Antibody Fv variants against a bacterial N-acetyltransferase

The binder covered a stretch of β-sheet on a bacterial N-acetyltransferase, together with the neighbouring loops and helices. Its light chain lay mainly over polar and charged strand residues, while its heavy chain reached more hydrophobic surface on the helices.

Target sequence: MDIKEGHHRFYIERDGKDIAEITYRPLEDDRLVVDHTYVSEELRGQGIAEQLVKRIIDFARAEKKKIIPQCPYVKIKMERNKDYHDVLAD

Starting Fv: VH: EVQLVQSGAEVKKPGSSVKVSCKASGGSFRFDGFSWVRQAPGQGLEWMGGIIPLVGTANYAQKFQGRVTITADESTSTAYMELSSLRSEDTAVYYCARELHFFGPGFASWGQGTLVTVSS VL: NFMLTQPHSVSESPGKTVTISCTRSSGDSRGNYLYWYQQRPGSAPTTVIYRGDERSSGVPDRFSGSIDSSSNSASLTISGLKTEDEADYYCQSYDSSLRIRVFGGGTKLTVL

Here is the predicted structure of the unmutated complex.
């Protein structure tokens, strides 16, 4: 699946429709609020949500940002994976 | 099946508080969003606020900030909304509504509603 | 923040088709955050359409949703109207800057 970058989101598109996405909102400082993850029913169970988390982690690293996970999926994945703690906001 | 069952109707005096419960069955309680939406007689739907139990922090509409408290209890799979300093214009049906995770910021299911009447 | 504008009422005869619009005052109406609810008199709302065009489980296929980005609007279309479709219909979206849910004012559908 090819993850595209949009305005304050990363997404997968099929036939002009968004079938998966992760959205964020930058704060005025070095923090990003990651608030929603969507995966269409047909894609669930294929690790797509994990790929979207990885993509926003890589983005946060490149931009020297920290993530506030308001999406429960992202919160669990970041808290349980020590590799992601470098970009987890306090 | 995902169901939301709310506490019964209440009659309150101005200046008091009300706490409405919303018991959820099915789904992933701690991962889902639970919002409160009210509807005054003859009026439309108005979002008050919501909580995701795993995240633990509620978010409120500006209009209700300072008067509403939304909480969740994972041990009983129950969300709560408490509205303080009640006025007659708070007379409404109060709905809980559930956002399933991966569904986006919209509601998959609704409780039956709780009528709160504020009168002297 | 933005507002969602719906016609106050619409009416049509049984068997015909009706379209209810939902126009967003600012921002993008790509449907990512666009939902439709039906509320029959005296009842709680029920979800009909999520994410612009996806029917909820158990919703008849004569209900459909669409997004028109050029007019920054969404539409709920009900074909083959039945008297049981008489209800209030609300669109709803999300204001990401304020992290709030926004409802349209609602549309009363009368089936004559």
């Amino acid at each position: 699946m090819d993850i595209k970058e949009g305005h304050h989101r990363f997404y997968i598109e099929r036939d002009g429709k968004d079938i998966a996405e992760i959205t964020y909102r930058p704060l005025e400082d070095d923090r990003l609020v990651v608030d929603h993850t969507y995966v269409s029913e047909e894609l669930r169970g294929q690790g797509i949500a994990e790929q979207l988390v990885k993509r926003i982690i890589d983005f946060a690293r490149a931009e020297k940002k920290k993530i506030i996970p308001q999406c429960p999926y992202v919160k669990i994945k970041m808290e349980r994976n020590k590799d992601y703690h470098d970009v987890l906001a306090d | 099946e995902v169901q939301l069952v709310q506490s019964g109707a209440e009659v309150k005096k101005p200046g008091s508080s009300v706490k409405v419960s919303c018991k959820a069955s099915g789904g992933s309680f701690r991962f889902d969003g639970f919002s409160w939406v009210r509807q005054a007689p003859g009026q439309g739907l108005e979002w008050m606020g919501g909580i995701i139990p795993l995240v633990g922090t509620a978010n409120y509409a500006q209009k209700f900030q300072g008067r509403v408290t939304i909480t969740a209890d994972e041990s009983t799979s129950t969300a709560y909304m408490e509205l303080s300093s009640l006025r007659s214009e708070d007379t409404a049906v109060y709905y809980c509504a559930r956002e399933l995770h991966f569904f986006g910021p919209g509601f998959a299911s609704w409780g039956q509603g709780t009528l709160v009447t504020v009168s002297s | 923040n933005f507002m969602l504008t719906q016609p106050h009422s619409v009416s049509e005869s049984p068997g015909k088709t009706v379209t209810i619009s939902c126009t967003r005052s600012s921002g993008d109406s790509r449907g990512n955050y666009l939902y439709w609810y039906q509320q029959r008199p005296g009842s709680a709302p029920t979800t009909v359409i999520y994410r612009g065009d996806e029917r909820s489980s158990g919703v008849p296929d004569r209900f459909s949703g669409s997004i028109d980005s050029s007019s920054n609007s969404a539409s709920l279309t009900i074909s083959g109207l039945k008297t049981e479709d008489e209800a209030d219909y609300y669109c709803q979206s999300y204001d990401s800057s304020l992290r709030i849910r926004v409802f349209g004012g609602g549309t009363k559908l009368t089936v004559l």

Binder residues carry the prefix H: (heavy chain) or L: (light chain), and target residues have no prefix. Numbering is sequential along each chain and follows no antibody scheme. All structures were predicted, and every outcome came from comparing computed interfaces, with nothing measured. Each candidate was made from the best design up to that point, called the working design, and was judged against it.

1. H:Val55 in CDR-H2, which rested against Gln70 and Pro72, was mutated to Phe. The candidate ranked higher and became the working design. The ring kept both contacts and added Cys71 and Lys75, probably covering surface that valine was too short to reach. Elsewhere, H:Leu54 met Lys75 and L:Asn32 packed against Glu21, while L:Tyr94 lost its hydrogen bond to Asp35.

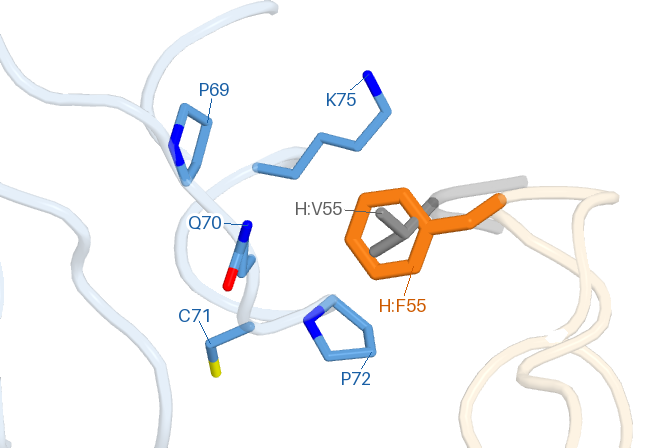
H:Val55 to Phe beside Gln70, Cys71, Pro72 and Lys75, with the old side chain gray, the new one orange and target residues blue. Only one of the repeated predictions is pictured each time, with dashes for its possible hydrogen bonds; the text goes by what most predictions agree on, which may be fewer bonds.

2. H:Gly104 to Ala added a methyl group at a CDR-H3 position that only grazed His36. The result was a large predicted loss, and the Fv could no longer be placed reliably on the target. Such sensitivity suggested either that there was no room for a side chain or that the loop needed a backbone shape that only glycine adopts easily.

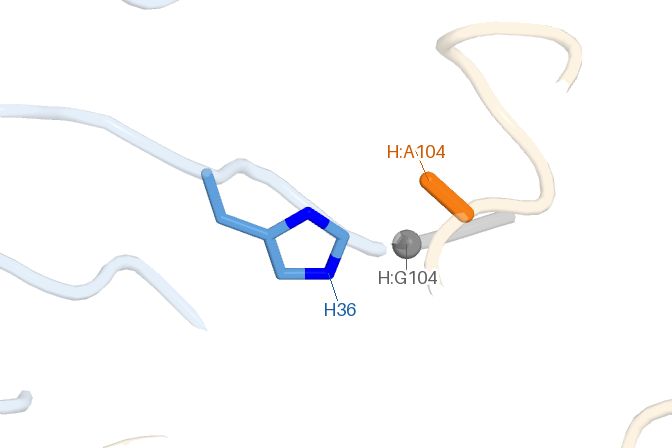
H:Gly104 to Ala, shown with His36.

3. L:Arg51 in CDR-L2 formed a salt bridge with Glu21 and lay against Tyr38. With Ser in its place, the candidate ranked lower. Serine still touched Tyr38 but no longer reached Glu21, a likely source of the cost. New packing by L:Tyr33 and L:Asp53 did not compensate, and the contacts of H:Leu54 with Ile76 and H:Phe102 with Arg44 also disappeared.

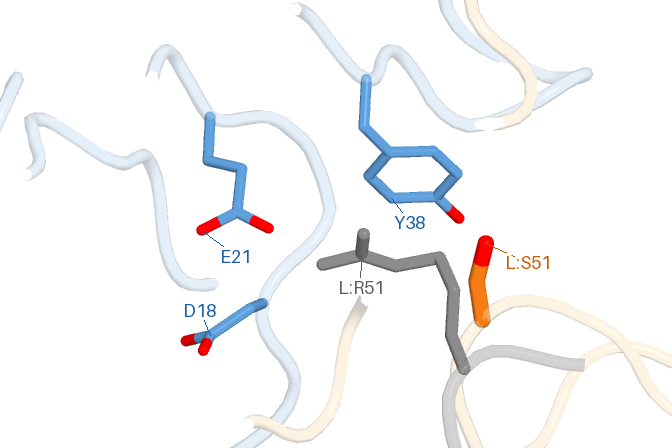
L:Arg51 to Ser near Asp18, Glu21 and Tyr38.

4. Two CDR-L3 mutations came together, L:Tyr94 to Asn and L:Ser97 to Asp. The tyrosine had leaned on His36, and the serine had just brushed Arg25. This candidate ranked far lower, with no dependable binding geometry. Removing the ring from His36 was a plausible cause, but neither mutation was tried alone.

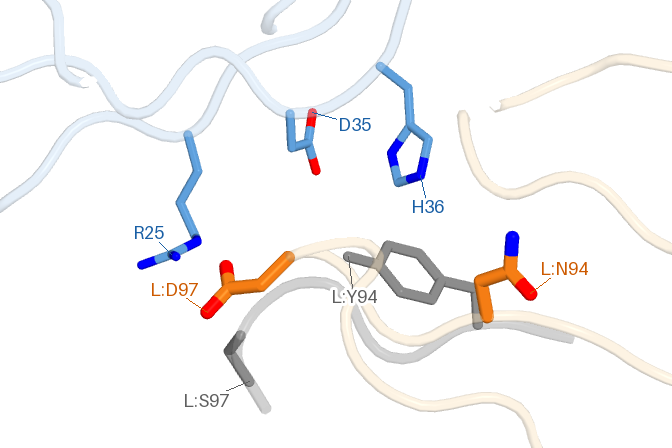
L:Tyr94 to Asn and L:Ser97 to Asp, overlaid on the working design's pose with Arg25, Asp35 and His36.

5. L:Arg30 to Phe replaced a CDR-L1 residue in marginal contact with His7, Arg9 and Thr23. It brought a predicted gain and was carried forward. The phenylalanine made no consistent contact, so the benefit may have come from removing a positive charge near Arg9. Nearby, L:Asn32 gained a hydrogen bond to Asp18 and gave up its packing against Glu21.

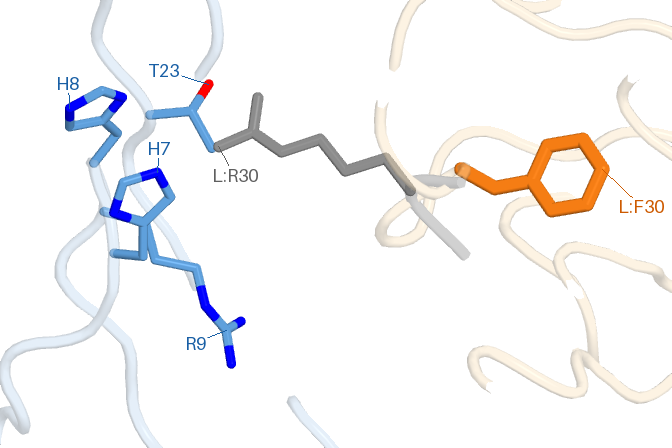
L:Arg30 to Phe with His7, His8, Arg9 and Thr23.

6. H:Arg30 to His was combined with L:Tyr33 to Leu. The CDR-H1 arginine had no regular partner on the target, whereas the CDR-L1 tyrosine hydrogen-bonded to Thr23 and packed against both Thr23 and His36. The pair ranked lower. Neither new residue held a contact, which made the missing tyrosine ring and hydroxyl the likelier explanation, although the two effects were not separated.

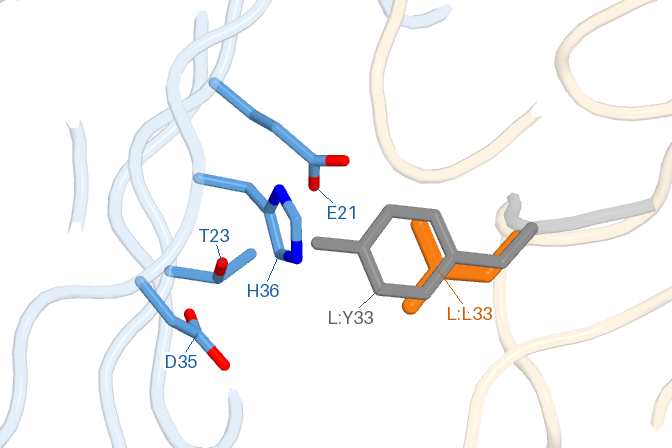
L:Tyr33 to Leu with Glu21, Thr23, Asp35 and His36.

7. H:Phe31 to Leu in CDR-H1 accompanied L:Ser96 to Arg in CDR-L3. The phenylalanine had covered Pro72 and Ile76, and the serine's backbone had hydrogen-bonded to Arg25. The ranking hardly moved, and neither mutation was kept. Leucine preserved both hydrophobic contacts, while arginine bonded to the Tyr24 backbone and formed a salt bridge with Asp35. Those polar contacts may only have repaid the cost of desolvating and ordering a long side chain, or the mutations may have offset each other.

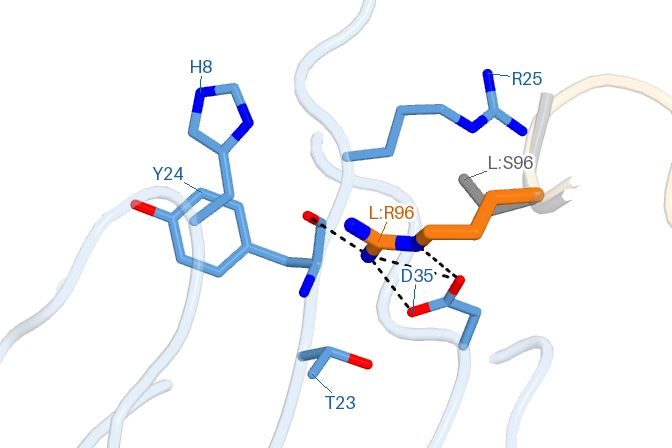
L:Ser96 to Arg near Tyr24, Arg25 and Asp35.

8. H:Phe102 to Asp was paired with L:Arg51 to Lys. The CDR-H3 phenylalanine had sat among Thr37, Arg44, Ala49 and Tyr73, and the arginine had engaged Glu21 and Tyr38. A large predicted loss followed, leaving the Fv's position uncertain. A carboxylate probably suited the ring's partly nonpolar site poorly, though the shorter reach of lysine could also have contributed.

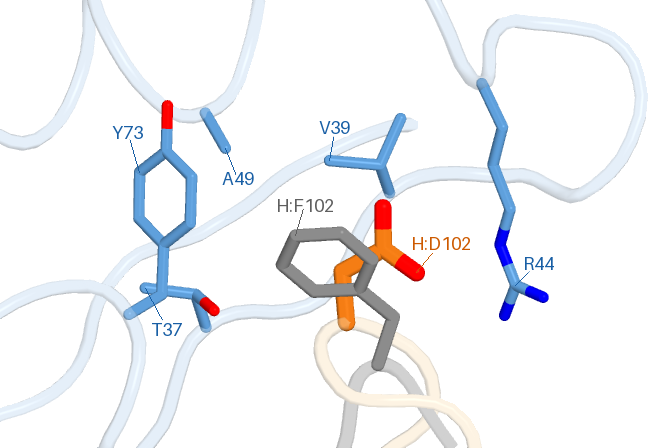
H:Phe102 to Asp among Thr37, Val39, Arg44, Ala49 and Tyr73.

9. H:Phe102 to Gly, made alone, removed the side chain lying between Thr37, Arg44, Ala49 and Tyr73. The candidate ranked lower. Glycine only skimmed Thr37, Tyr38, Val39 and Arg44 and had no contact with Ala49 or Tyr73, which implied that filling this pocket mattered.

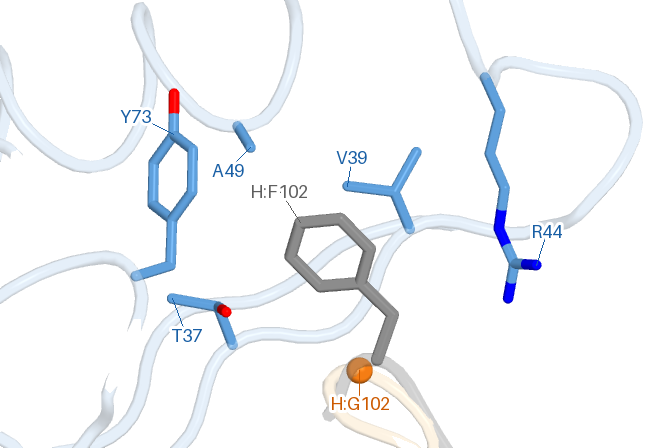
H:Phe102 to Gly with Thr37, Arg44, Ala49 and Tyr73.

10. H:Leu54 in CDR-H2, which lay across Pro72, Lys75 and Ile76, was changed to Glu. This gave a predicted loss. Glutamate stayed on Pro72 and formed a salt bridge with Lys75 but left Ile76, and H:Arg30 now sat near the like-charged Arg80. Nonpolar coverage of this helix appeared to be worth more than the new ion pair.

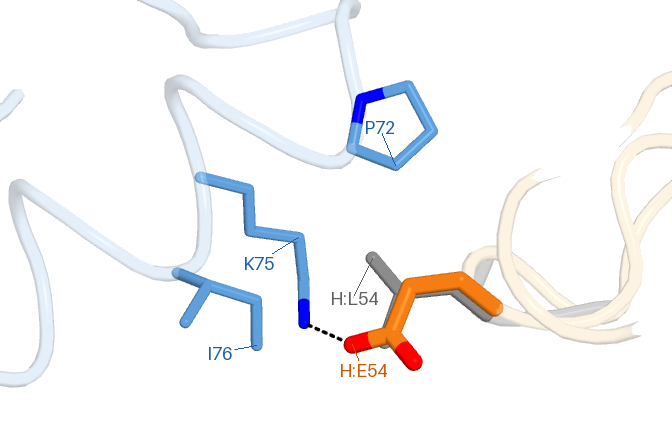
H:Leu54 to Glu beside Pro72, Lys75 and Ile76.

11. H:Gly104 to Asp put a charged side chain where glycine had made only glancing contact with His36. The candidate ranked far lower and yielded no trustworthy model of the complex. Since alanine had fared similarly, crowding or backbone strain seemed a better explanation than charge alone.

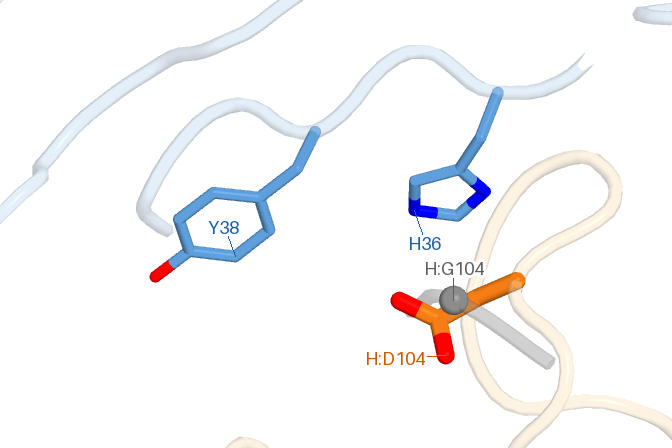
H:Gly104 to Asp, overlaid on the working design's pose with His36 and Tyr38.

12. H:Phe31 to Met and L:Arg51 to Tyr altered both chains, replacing the ring on Pro72 and Ile76 and the arginine that paired with Glu21 and touched Tyr38. Together they produced a large predicted gain, and both entered the working design. Methionine kept the old contacts and added Tyr73. Tyrosine packed against Asp18, Glu21 and Tyr38 and replaced the salt bridge with a hydrogen bond to Glu21. Further packing appeared between H:Phe102 and Val39, L:Tyr33 and Glu21, and the framework residue L:Tyr50 and Tyr38. The flexible methionine and the broad tyrosine ring may have allowed a closer overall fit, but their separate shares remained unknown.

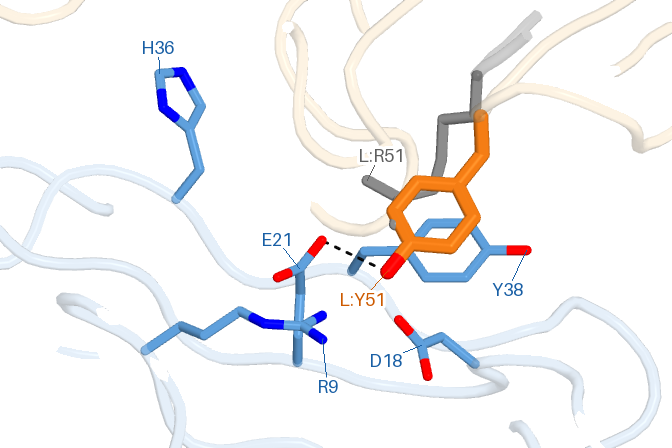
L:Arg51 to Tyr near Asp18, Glu21 and Tyr38.

13. H:Phe102 to Gly was tried again in the updated working design. Here the ring contacted Thr37, Val39, Arg44, Ala49 and Tyr73, and the residue's backbone hydrogen-bonded to Arg44 and to the Val39 backbone. Once more the candidate ranked lower. Both hydrogen bonds survived, pointing to lost side-chain packing as the cause.

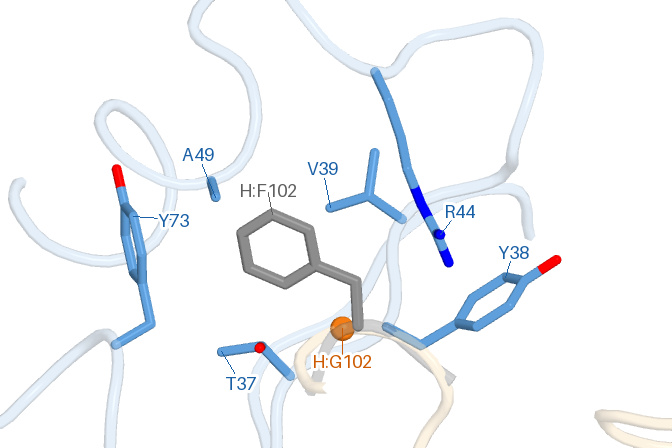
H:Phe102 to Gly with Thr37, Val39, Arg44, Ala49 and Tyr73.

14. H:Phe102 to Leu placed an aliphatic side chain in the same pocket. The candidate came out about level, and the working design kept Phe. Leucine retained the packing with Thr37, Val39, Ala49 and Tyr73 and the backbone bond to Val39, while losing the contacts with Arg44. Hydrophobic bulk therefore seemed sufficient, even without an aromatic ring.

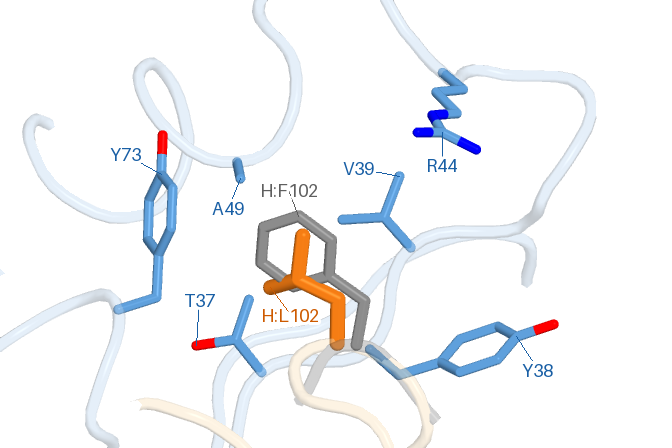
H:Phe102 to Leu among Thr37, Val39, Arg44, Ala49 and Tyr73.

15. H:Phe102 to Tyr added a hydroxyl to the pocket-filling ring, while L:Tyr33 to Arg replaced a residue that spanned Glu21, Thr23 and His36. The predicted loss was large. H:Tyr102 kept the Val39 backbone bond but packed only against Arg44, and L:Arg33 traded the tyrosine's contacts for a salt bridge with Asp35. The hydroxyl may have fitted the pocket badly, but both sites lost packing and neither could be blamed alone.

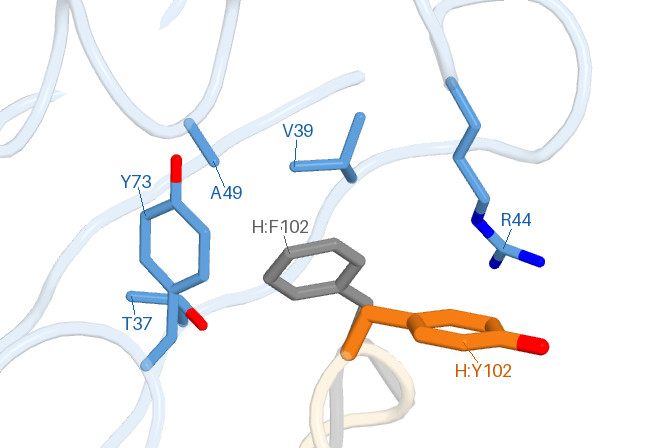
H:Phe102 to Tyr with Thr37, Val39, Arg44, Ala49 and Tyr73.

16. L:Arg101 in CDR-L3, at the very edge of contact with His36, was mutated to Gln. The ranking was essentially unchanged, and the mutation was not retained. Glutamine found no lasting partner on the target, consistent with a position that contributed little to the interface.

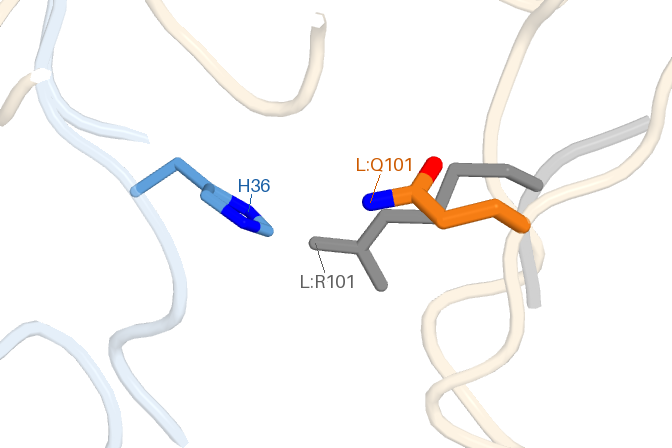
L:Arg101 to Gln, shown with His36.

17. H:Phe102 to Leu was combined with H:Gly104 to Met, changing both the pocket residue and the glycine that lightly touched His36, Thr37 and Tyr38. This candidate ranked far lower and had no well-defined placement on the target. Leucine alone had been tolerated, so methionine was the probable cause, in line with the other replacements of H:Gly104.

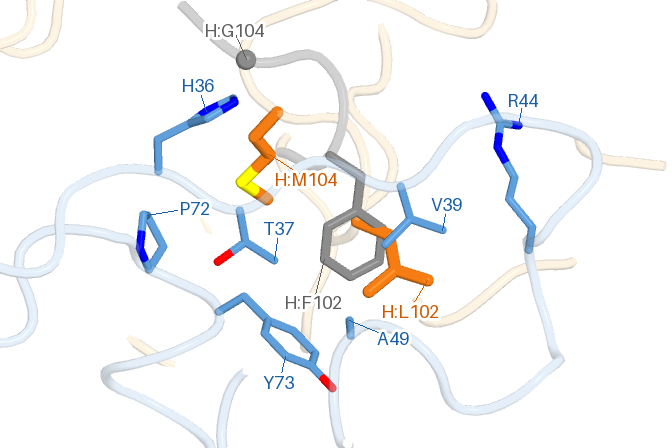
H:Phe102 to Leu and H:Gly104 to Met near His36, Thr37, Val39 and Tyr73.

18. H:Ile52 to Leu shifted the branch point of a CDR-H2 side chain resting on Pro72. No clear predicted gain or loss resulted, and Ile stayed. Leucine made only faint contact with Gln70 and Pro72, perhaps at little cost because other heavy-chain residues also covered the proline.

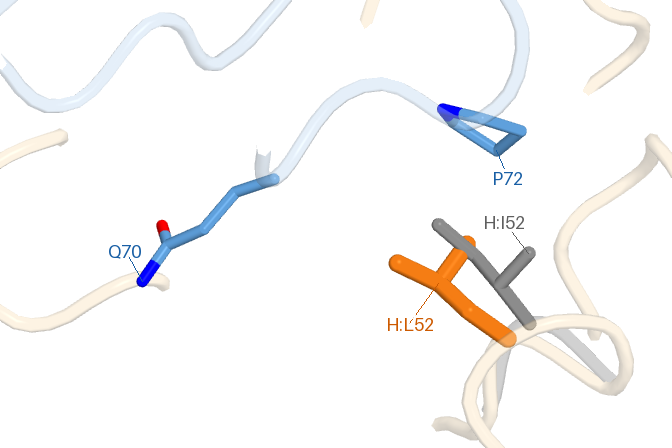
H:Ile52 to Leu beside Gln70 and Pro72.

The best design overall was candidate 12, which carried H:Phe31 to Met, H:Val55 to Phe, L:Arg30 to Phe and L:Arg51 to Tyr. It ranked far higher than the starting Fv, and its interface was predicted with confidence.

Final Fv: VH: EVQLVQSGAEVKKPGSSVKVSCKASGGSFRMDGFSWVRQAPGQGLEWMGGIIPLFGTANYAQKFQGRVTITADESTSTAYMELSSLRSEDTAVYYCARELHFFGPGFASWGQGTLVTVSS VL: NFMLTQPHSVSESPGKTVTISCTRSSGDSFGNYLYWYQQRPGSAPTTVIYYGDERSSGVPDRFSGSIDSSSNSASLTISGLKTEDEADYYCQSYDSSLRIRVFGGGTKLTVL

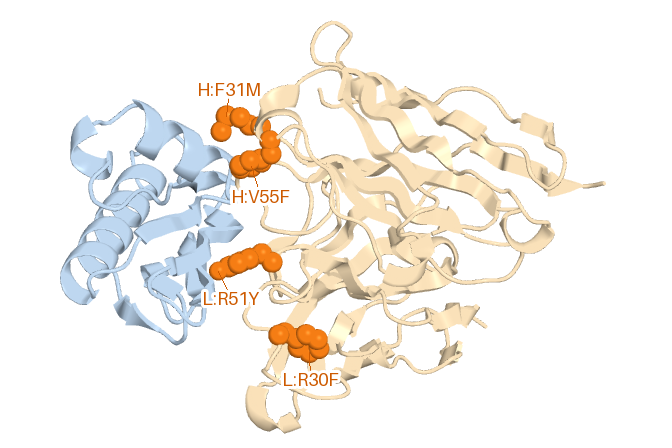
The whole final complex, with the target pale blue, the binder pale orange and the side chains that differ from the start as orange spheres.

On the heavy chain, the predictions favoured hydrophobic coverage of two sites. The helical patch around Pro72, Lys75 and Ile76 was covered by H:Met31, H:Ile52, H:Leu54 and H:Phe55, with Phe preferred to Val at H:55 and Leu to Glu at H:54. The pocket lined by Thr37, Val39, Arg44, Ala49 and Tyr73 called for a bulky nonpolar residue at H:102, either Phe or Leu, whose backbone paired with Val39. Close by, H:104 was best left as glycine.

On the light chain, the favoured design laid tyrosines across the polar sheet. L:Tyr33 and L:Tyr51 combined packing with hydrogen bonds to Thr23 and Glu21 respectively, while L:Tyr50 covered Tyr38 and L:Tyr94 joined H:Pro105 on His36. The evidence for L:Tyr51 came only in combination with H:Met31. Polar contacts surrounded these rings: L:Asp53 and L:Glu54 with Lys17, L:Asn32 with Asp18, the L:Ser96 backbone with Arg25, and L:Arg99 with Gln70.

The predictions argued against adding a side chain at H:104, emptying the H:102 pocket, shortening L:51 to Ser, or keeping Arg at L:30 near Arg9. Paired mutations also cautioned, less directly, against polar groups at H:102 and against removing L:Tyr33 or L:Tyr94. Candidates that gave up packing for a new salt bridge ranked lower.